Client: The target is aspartate kinase from Thermoplasma, possibly just one domain of it.
Target sequence: MDRKLKGSVEEKTLEYLRKRPEIYMALSTGIVNLNGLAALISKENDGMNQLSIRSVLQKMIRDGLVSDYRKSTDDLLKRSKVTLQDKVSVITSRRKIDIDFLSVTFLTDSVVYIVDETRAKNIPKDALIERNVSLIHIFSPPEIVTTPGFAMNVVQRIYAANVNILQLISCSNETMIVVNRDDAISAYSALTSY
The starting design is a 93-residue minibinder.
Starting binder sequence: RSRLDRLLDLFEDMMEEVEDDEDVDVQITLIKREDDDDDKDEVYVDFEEDEDDDEVYFEISDPDLPILVLSKGLIELMKKFVEKVVKEVLEDR

Backbone model:
């Protein structure tokens, strides 16, 4: 079997799936229309043979090469402490400021603070302030560092709740998410269901 | 002057050096933690690497400075950041 011939179809199919992780994950569920998916992949790859693409997809499913990260990451999320803090502000400044912060991010041209709004004092007049936001803080077991897909599980749950993420910080076993205050309960519920 | 203030000054200085190099994209995030009974005694660094850019994680394990640090950028530059943090903030206990 020529590696060049088979690898080309398989490589392009895998490349498509890397760009569409929602489809990749759904393959393990058995609900994906493989003929339809093969047609989409063919269209984006110069009319590549649909039967060959379908055969690759069927082989992936049969051989168990498609993994669903949700089982392991759902367990980790259930074992995580999730807190919600209201009255948070996001402050963007050109320079470091002397302020009590929950987090600080140094970027090339700015410094971004997440602060408790009730403790935010002496904010420079030229700083940009985003008010009416809430902070969701997830403190997780240490094995999330070696478990692929935890952040994706979190983001997927919030997206499914129709909530926009304004800030996402994932560091070691902690994840911080800033959302609009009006969306905070929906986002929190999405992470704590189950 | 607290260790946190020294750390913040160090990162600000390092970001100023990066700003002079227009081709470097670097980000450093510090998250304050509440005290816990974690028994870590050392700075450890985790690398998540791809072919274009690397993400470098390190955690500062210090009873007096419960902070998580996330840095993102070129792996060689991030190693210099870690070395400076260890030398100038952690070893100066």
How does it sit on the target?

Consultant: Mainly through its first helix and first strand. In the modelled complex, the binder's strand residues Ile28, Leu30 and Lys32 pair backbone to backbone with the target's Phe106, Val104 and Leu102. On the helix, Leu4, Leu8, Phe11 and Met15 cover a greasy patch around the target's Phe101 and Phe106, while Asp9 and Glu12 hold the target's Lys96. Further along, Lys32 forms a salt bridge with the target's Asp100, and Arg33 forms one with its Glu174. Everything here, structures and binding effects alike, is computed; nothing was measured in the laboratory.

Client: How would you describe the impact of Gln27Glu with Glu59Phe on binding?

Consultant: Strongly negative, most likely. Gln27, on the first strand, packs on the target's Thr105 and Leu107; Glu59, on the third, only grazes its Ser172. The mutated design has no trustworthy predicted pose, so its new contacts can't be read. One plausible reason is that Gln27Glu puts a negative charge beside two target residues with no positive charge to answer it. The starting design remains the best design so far.

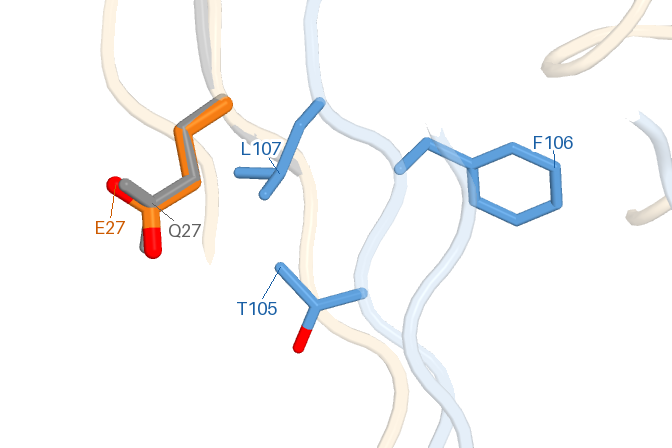
Close-up of Gln27Glu, with the old side chain gray, the new one orange, and the target's Thr105, Phe106 and Leu107 blue. Dashes in these pictures mark polar contacts in a single prediction; the discussion ignores those that don't recur across predictions.

Client: Should I expect Leu8Ala plus Tyr57Trp to leave binding to the target intact, or change it?

Consultant: Change it, much for the worse, by prediction. Leu8 sits on the helix against the target's Lys96, Phe101 and Phe106, whereas Tyr57, on the third strand, has no steady target contact. Again the model gives no reliable placement after the mutations. Alanine is much smaller than leucine, so it probably covers less of those two aromatic rings. The starting design still leads.

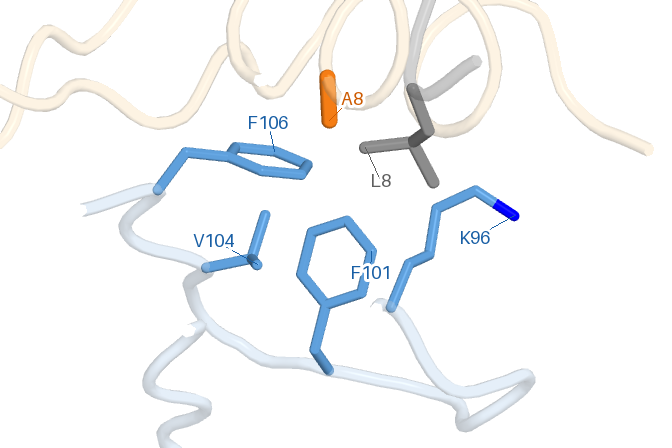
Close-up of Leu8Ala, laid onto the earlier design's pose, with the target's Lys96, Phe101, Val104 and Phe106.

Client: Consider Glu12Ile and Ile28Phe. Do they raise, lower, or preserve binding to the target?

Consultant: They lower it sharply, in the predictions. Glu12, on the helix, packs on the target's Lys96 and its side chain hydrogen-bonds to that residue's backbone. Ile28, on the first strand, packs on the target's Phe106 and pairs with its backbone. What replaces these contacts is unclear, since the pose is unreliable. Isoleucine can't offer glutamate's charge or hydrogen bond to Lys96, which may contribute. The starting design stays in front.

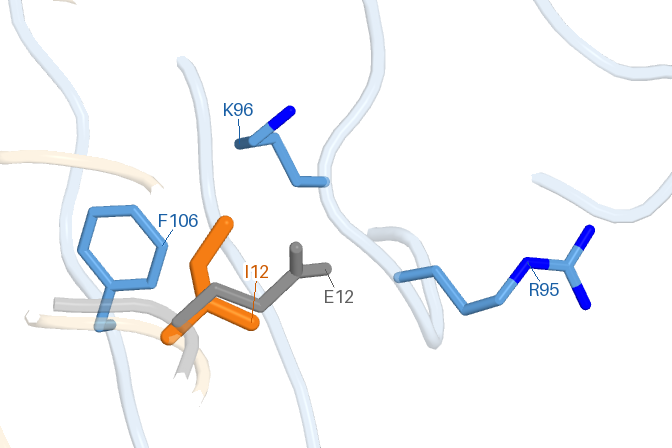
Close-up of Glu12Ile, laid onto the earlier design's pose, with the target's Arg95, Lys96 and Phe106.

Client: What's the verdict on Lys32Leu with Glu59Asp?

Consultant: Unfavourable, with far weaker binding expected. Lys32, near the end of the first strand, does three things: a salt bridge with the target's Asp100, packing on its Phe101, and backbone pairing with its Leu102. Glu59 merely brushes the target's Ser172. No dependable pose emerges for the mutated design. Leucine carries no charge to pair with Asp100, a likely part of the loss. The starting design is kept.

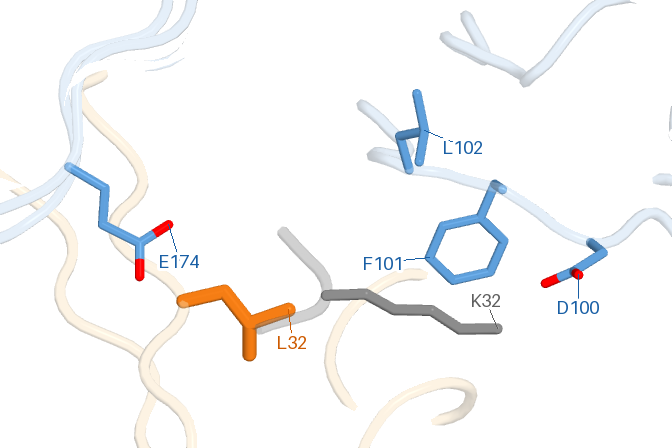
Close-up of Lys32Leu, laid onto the earlier design's pose, with the target's Asp100, Phe101, Leu102 and Glu174.

Client: Do Gln27Leu and Ile31Val weaken the interaction between the binder and the target?

Consultant: Yes, they are predicted to weaken it greatly. Both positions are on the first strand: Gln27 packs on the target's Thr105 and Leu107, and Ile31 on its Ile169, Cys171 and Met176. The model can't place this version with confidence, so the individual losses stay hidden. Valine is slightly smaller than isoleucine and may fill that second patch less well, but the pair was tested together. The starting design holds its place.

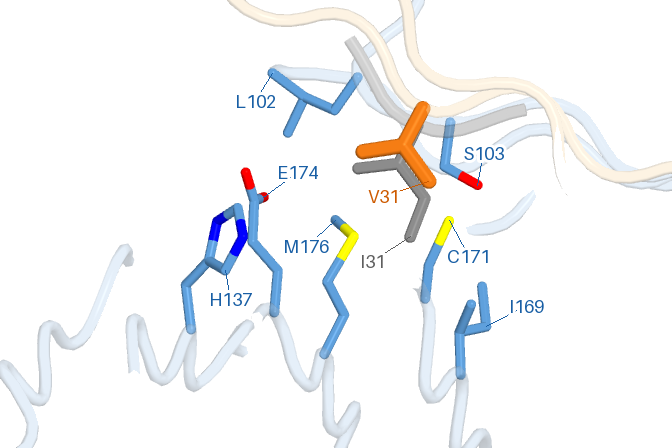
Close-up of Ile31Val, with the target's Leu102, Ser103, His137, Ile169, Cys171, Glu174 and Met176.

Client: Is binding to the target preserved, improved, or reduced following Glu19Lys and Leu74Asn?

Consultant: Improved, by prediction. Glu19, on the helix, lightly touches the target's Thr108 and Asp109; as lysine it touches only Thr108. Leu74, in a loop, has no steady target contact before or after. Glu19Lys removes a negative charge near the target's acidic Asp109, which may help, though the share of each mutation is unknown. Both are carried forward in the new best design so far.

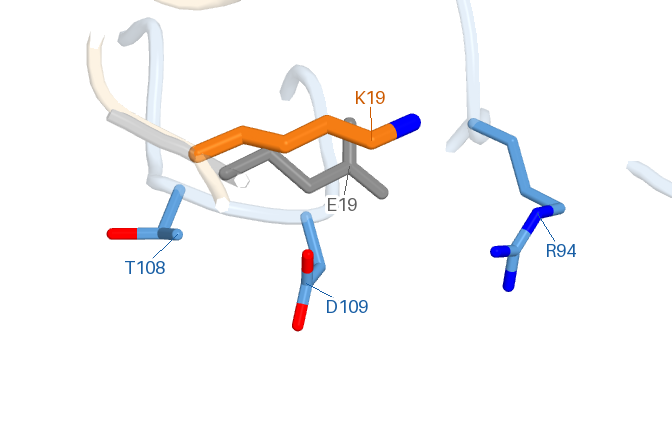
Close-up of Glu19Lys, with the target's Arg94, Thr108 and Asp109.

Client: How would you describe the impact of Thr29Leu with Ile67Asn on binding?

Consultant: Strongly negative, most likely. Thr29, mid-strand, hydrogen-bonds to the target's Thr105 and packs on its Ile169. Leucine packs on both and adds the target's Cys171, but gives up the hydrogen bond. Nearby, binder residue Gln27 loses its packing on Thr105. Leucine's side chain can't hydrogen-bond, so the extra greasy contact may not repay what is lost. Residue 67, on the fourth strand, has no steady target contact either way. Neither mutation is kept.

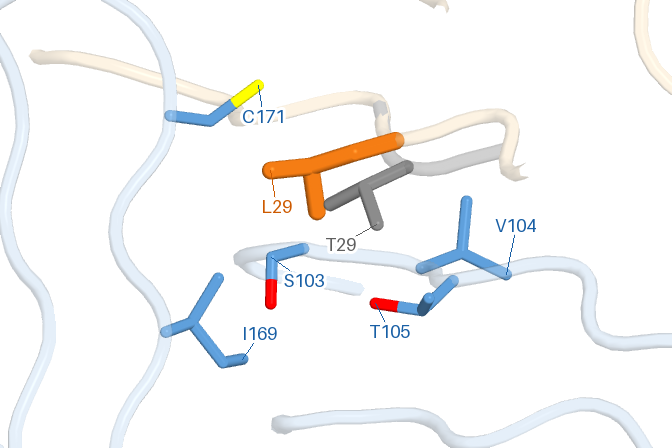
Close-up of Thr29Leu, with the target's Ser103, Val104, Thr105, Ile169 and Cys171.

Client: Should I expect Glu12Asn and Leu30Trp to leave binding intact, or change it?

Consultant: Change it, much for the worse, according to the predictions. Glu12 holds the target's Lys96 from the helix. Leu30, on the first strand, packs on the target's Val104 and pairs with its backbone. The altered design has no pose firm enough to compare. Tryptophan is far bulkier than leucine and may not fit against the strand, but Glu12Asn could be equally to blame. The best design so far is unchanged.

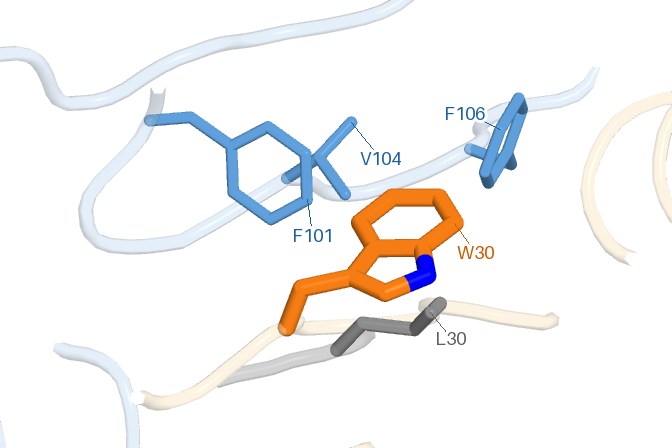
Close-up of Leu30Trp, laid onto the earlier design's pose, with the target's Phe101, Val104 and Phe106.

Client: Consider Val26Met and Leu70Arg. Do they raise, lower, or preserve binding?

Consultant: They raise it, by prediction. Val26, at the start of the first strand, lightly touches the target's Phe106 and Thr108; methionine also grazes its Leu107. Residue 70, on the fourth strand, has no steady target contact as leucine or arginine. Elsewhere, binder residue Glu12 now forms a salt bridge with the target's Lys96 instead of bonding to its backbone. These small shifts don't clearly explain the gain. Both mutations join the best design so far.

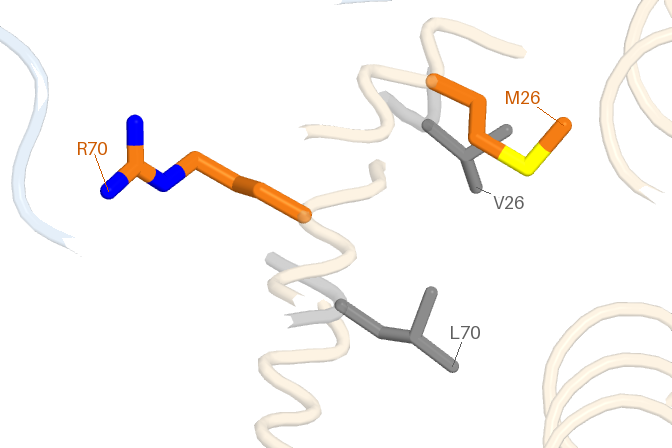
Close-up of Val26Met and Leu70Arg, where no target residue is close enough to be drawn.

Client: What's the verdict on Phe11Ile with Lys32Met?

Consultant: Unfavourable, with weaker binding predicted. On the helix, isoleucine still packs on the target's Phe106, as Phe11 does. On the strand, methionine keeps the packing on Phe101 and the backbone pairing with Leu102, but the salt bridge with the target's Asp100 is gone. Methionine has no charge to rebuild it, a reason that would also suit the earlier Lys32Leu. The paired mutations are dropped.

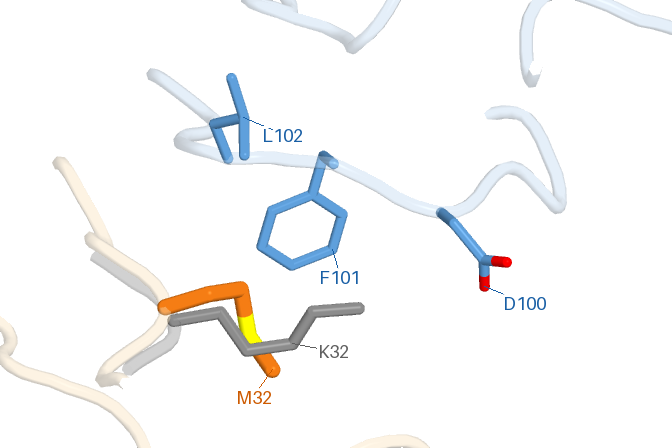
Close-up of Lys32Met, with the target's Asp100, Phe101 and Leu102.

Client: Do Leu4Ile and Ile28Val weaken the interaction?

Consultant: Yes, the predicted interaction weakens. At position 4, near the start of the helix, both leucine and isoleucine pack on the target's Phe101. At position 28, on the strand, valine keeps the backbone pairing with the target's Phe106 but loses the packing on its side. Valine's smaller side chain probably explains that lost contact, though not necessarily the whole result. The best design so far stands.

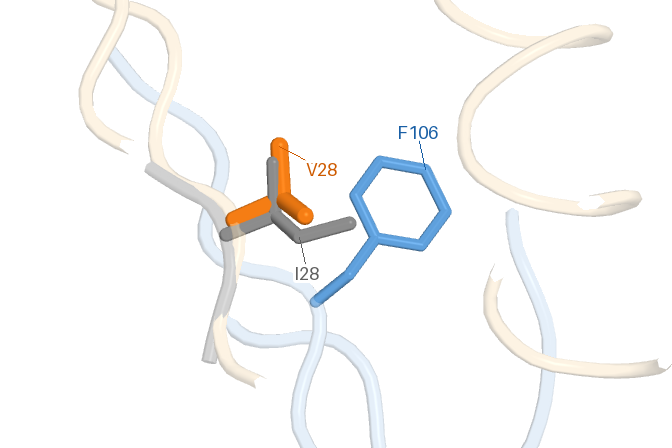
Close-up of Ile28Val, with the target's Phe106.

Client: Is binding preserved, improved, or reduced following Leu8Phe and Glu59Leu?

Consultant: Greatly reduced, by prediction. On the helix, Phe8 keeps leucine's packing on the target's Phe101 and Phe106 and adds its Lys96 and Val104. In the current best, Glu59 packs on the target's Ser172 and its side chain hydrogen-bonds to that residue's backbone; Leu59 only packs. Leucine has no polar group for that bond, and binder residue Ser61 loses its own bond to Ser172 as well. Neither mutation goes forward.

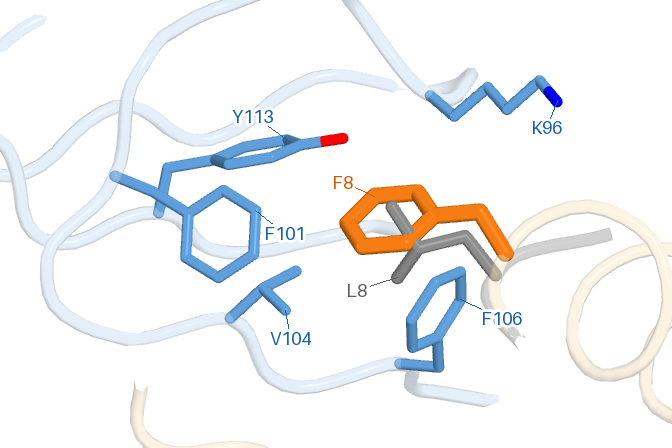
Close-up of Leu8Phe, made alongside Glu59Leu, with the target's Lys96, Phe101, Val104, Phe106 and Tyr113.

Client: How would you describe the impact of Leu8Phe with Asp39Leu?

Consultant: Strongly negative, most likely. Phe8 makes the same added contacts with the target's Lys96 and Val104. Residue 39, in a loop, has no steady target contact as aspartate or leucine, yet binder residue Glu34 loses its salt bridge with the target's Arg119. Two poor results sharing Leu8Phe cast suspicion on it without isolating it. Perhaps the larger ring fits less comfortably, despite touching more. The best design so far remains.

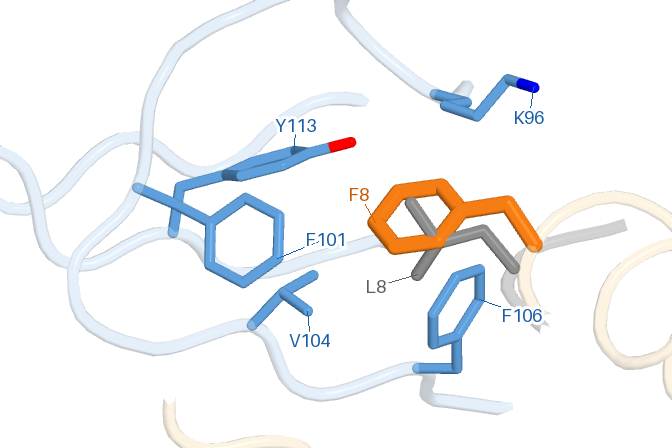
Close-up of Leu8Phe, made alongside Asp39Leu, with the target's Lys96, Phe101, Val104, Phe106 and Tyr113.

Client: Should I expect Arg33Phe and Glu59Arg to leave binding intact, or change it?

Consultant: Change it, for the worse, by prediction. Arg33, in the loop after the first strand, has a salt bridge with the target's Glu174, a hydrogen bond to its Asn173, and packing on its Phe139 and Glu174. Phenylalanine keeps only the packing. Arg59 loses glutamate's hold on the target's Ser172. Phenylalanine's lack of charge plausibly costs something beside Glu174, but the two losses can't be separated. Both mutations are set aside.

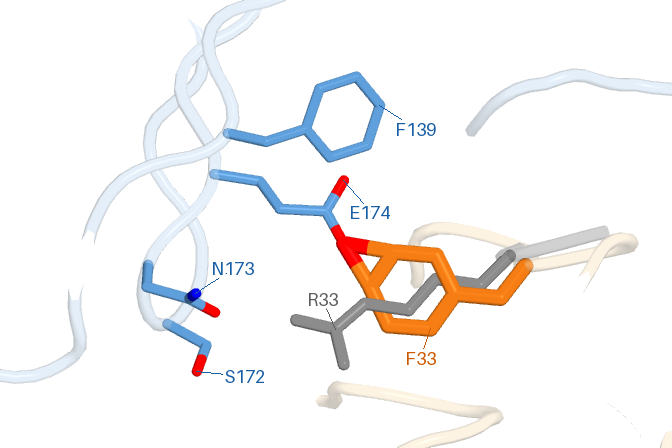
Close-up of Arg33Phe, with the target's Phe139, Ser172, Asn173 and Glu174.

Client: Consider Leu30Met and Phe47Val. Do they raise, lower, or preserve binding?

Consultant: They raise it, in the predictions. On the first strand, Met30 keeps everything Leu30 does: packing on the target's Phe101 and Val104, and backbone pairing with Val104. Residue 47, on the second strand, has no steady target contact in either form. Binder residue Arg33 even loses its packing on the target's Phe139, so the contacts don't explain the gain. Both mutations enter the new best design so far.

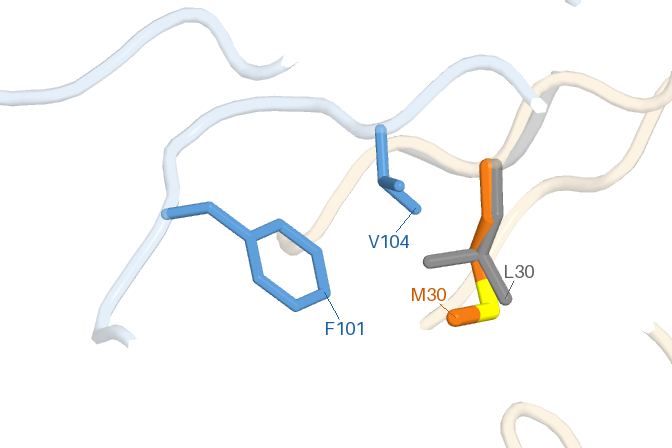
Close-up of Leu30Met, with the target's Phe101 and Val104.

Client: What's the verdict on Met30Phe with Asp37Tyr?

Consultant: Unfavourable, with far weaker binding predicted. Phe30 still packs on the target's Val104 and pairs with its backbone, and its own backbone gains a hydrogen bond to the target's Ser103, but packing on Phe101 disappears. In a loop, Tyr37 just grazes the target's Phe139, where Asp37 has no steady contact. A bulky aromatic ring may suit position 30 poorly, which would also fit the result with tryptophan. Met30 and Asp37 stay.

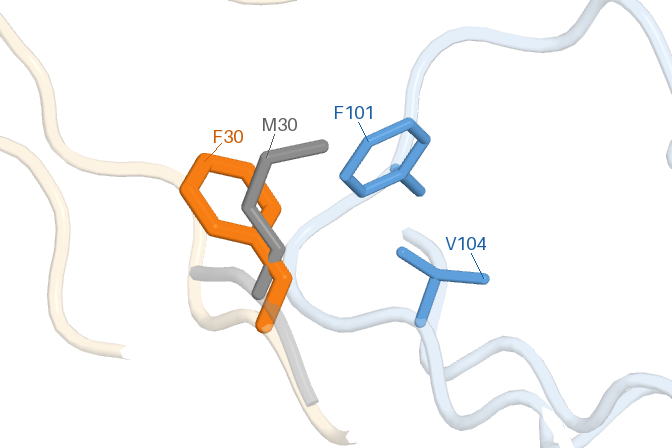
Close-up of Met30Phe, with the target's Phe101 and Val104.

Client: Do Pro66Gln and Ile67Phe weaken the interaction?

Consultant: Yes, the predicted interaction weakens. Pro66, in a loop, lightly touches the target's Cys171, Ser172 and Glu174. Glutamine packs on the first two and hydrogen-bonds to the target's Asn173 and Glu174. Residue 67, on the fourth strand, only grazes Cys171 in both forms. Meanwhile, binder residue Arg33 loses its hydrogen bond to Asn173 and its packing on Glu174. The polar newcomer may be competing with Arg33 for the same neighbours. The best design so far keeps Pro66 and Ile67.

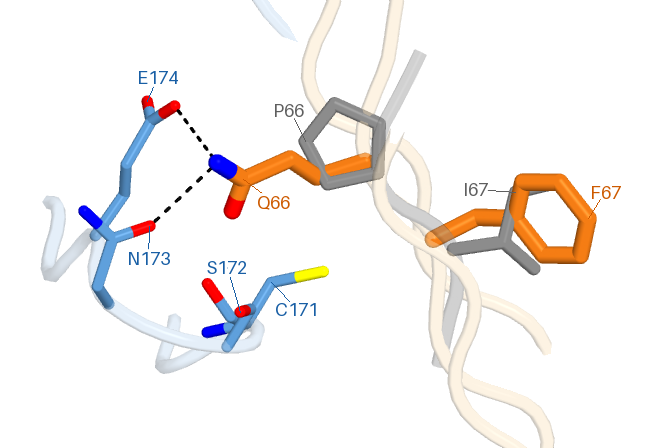
Close-up of Pro66Gln and Ile67Phe, with the target's Cys171, Ser172, Asn173 and Glu174.

Client: Which design finishes as the overall best?

Consultant: The one carrying Glu19Lys, Leu74Asn, Val26Met, Leu70Arg, Leu30Met and Phe47Val, predicted to bind far better than the starting design.
Final binder sequence: RSRLDRLLDLFEDMMEEVKDDEDVDMQITMIKREDDDDDKDEVYVDVEEDEDDDEVYFEISDPDLPILVRSKGNIELMKKFVEKVVKEVLEDR

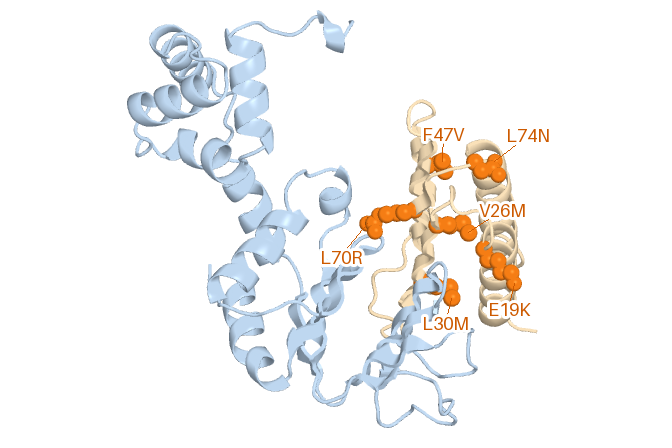
The whole final complex, with the target pale blue, the binder pale orange, and the side chains that differ from the start shown as orange spheres.

Client: What, then, does this target want from a binder?

Consultant: The predictions favor a greasy helix face, a well-paired first strand, and charges placed opposite the target's own. On the helix, position 8 favors leucine: alanine and phenylalanine both appear in much poorer designs, always with a partner mutation. Glu12 suits the target's Lys96, and neither isoleucine nor asparagine fares well there.

On the strand, keep Gln27, Ile28, Thr29 and Ile31, whose tested replacements all come in weaker designs. Position 30 favors a flexible, unbranched side chain such as methionine, and bulky aromatics look risky. Lys32 should stay positive for the target's Asp100, as should Arg33 for its Glu174. Glu59 is worth keeping for its bond to the target's Ser172.

Avoid trading a charge or hydrogen bond for grease, and don't assume that more contacts mean stronger binding: Phe8 and Gln66 both gain contacts in designs predicted to be weaker. The improvements come from mutations at the rim or away from the target, plus Leu30Met. Since every design pairs two mutations, these remain leads rather than proven single effects.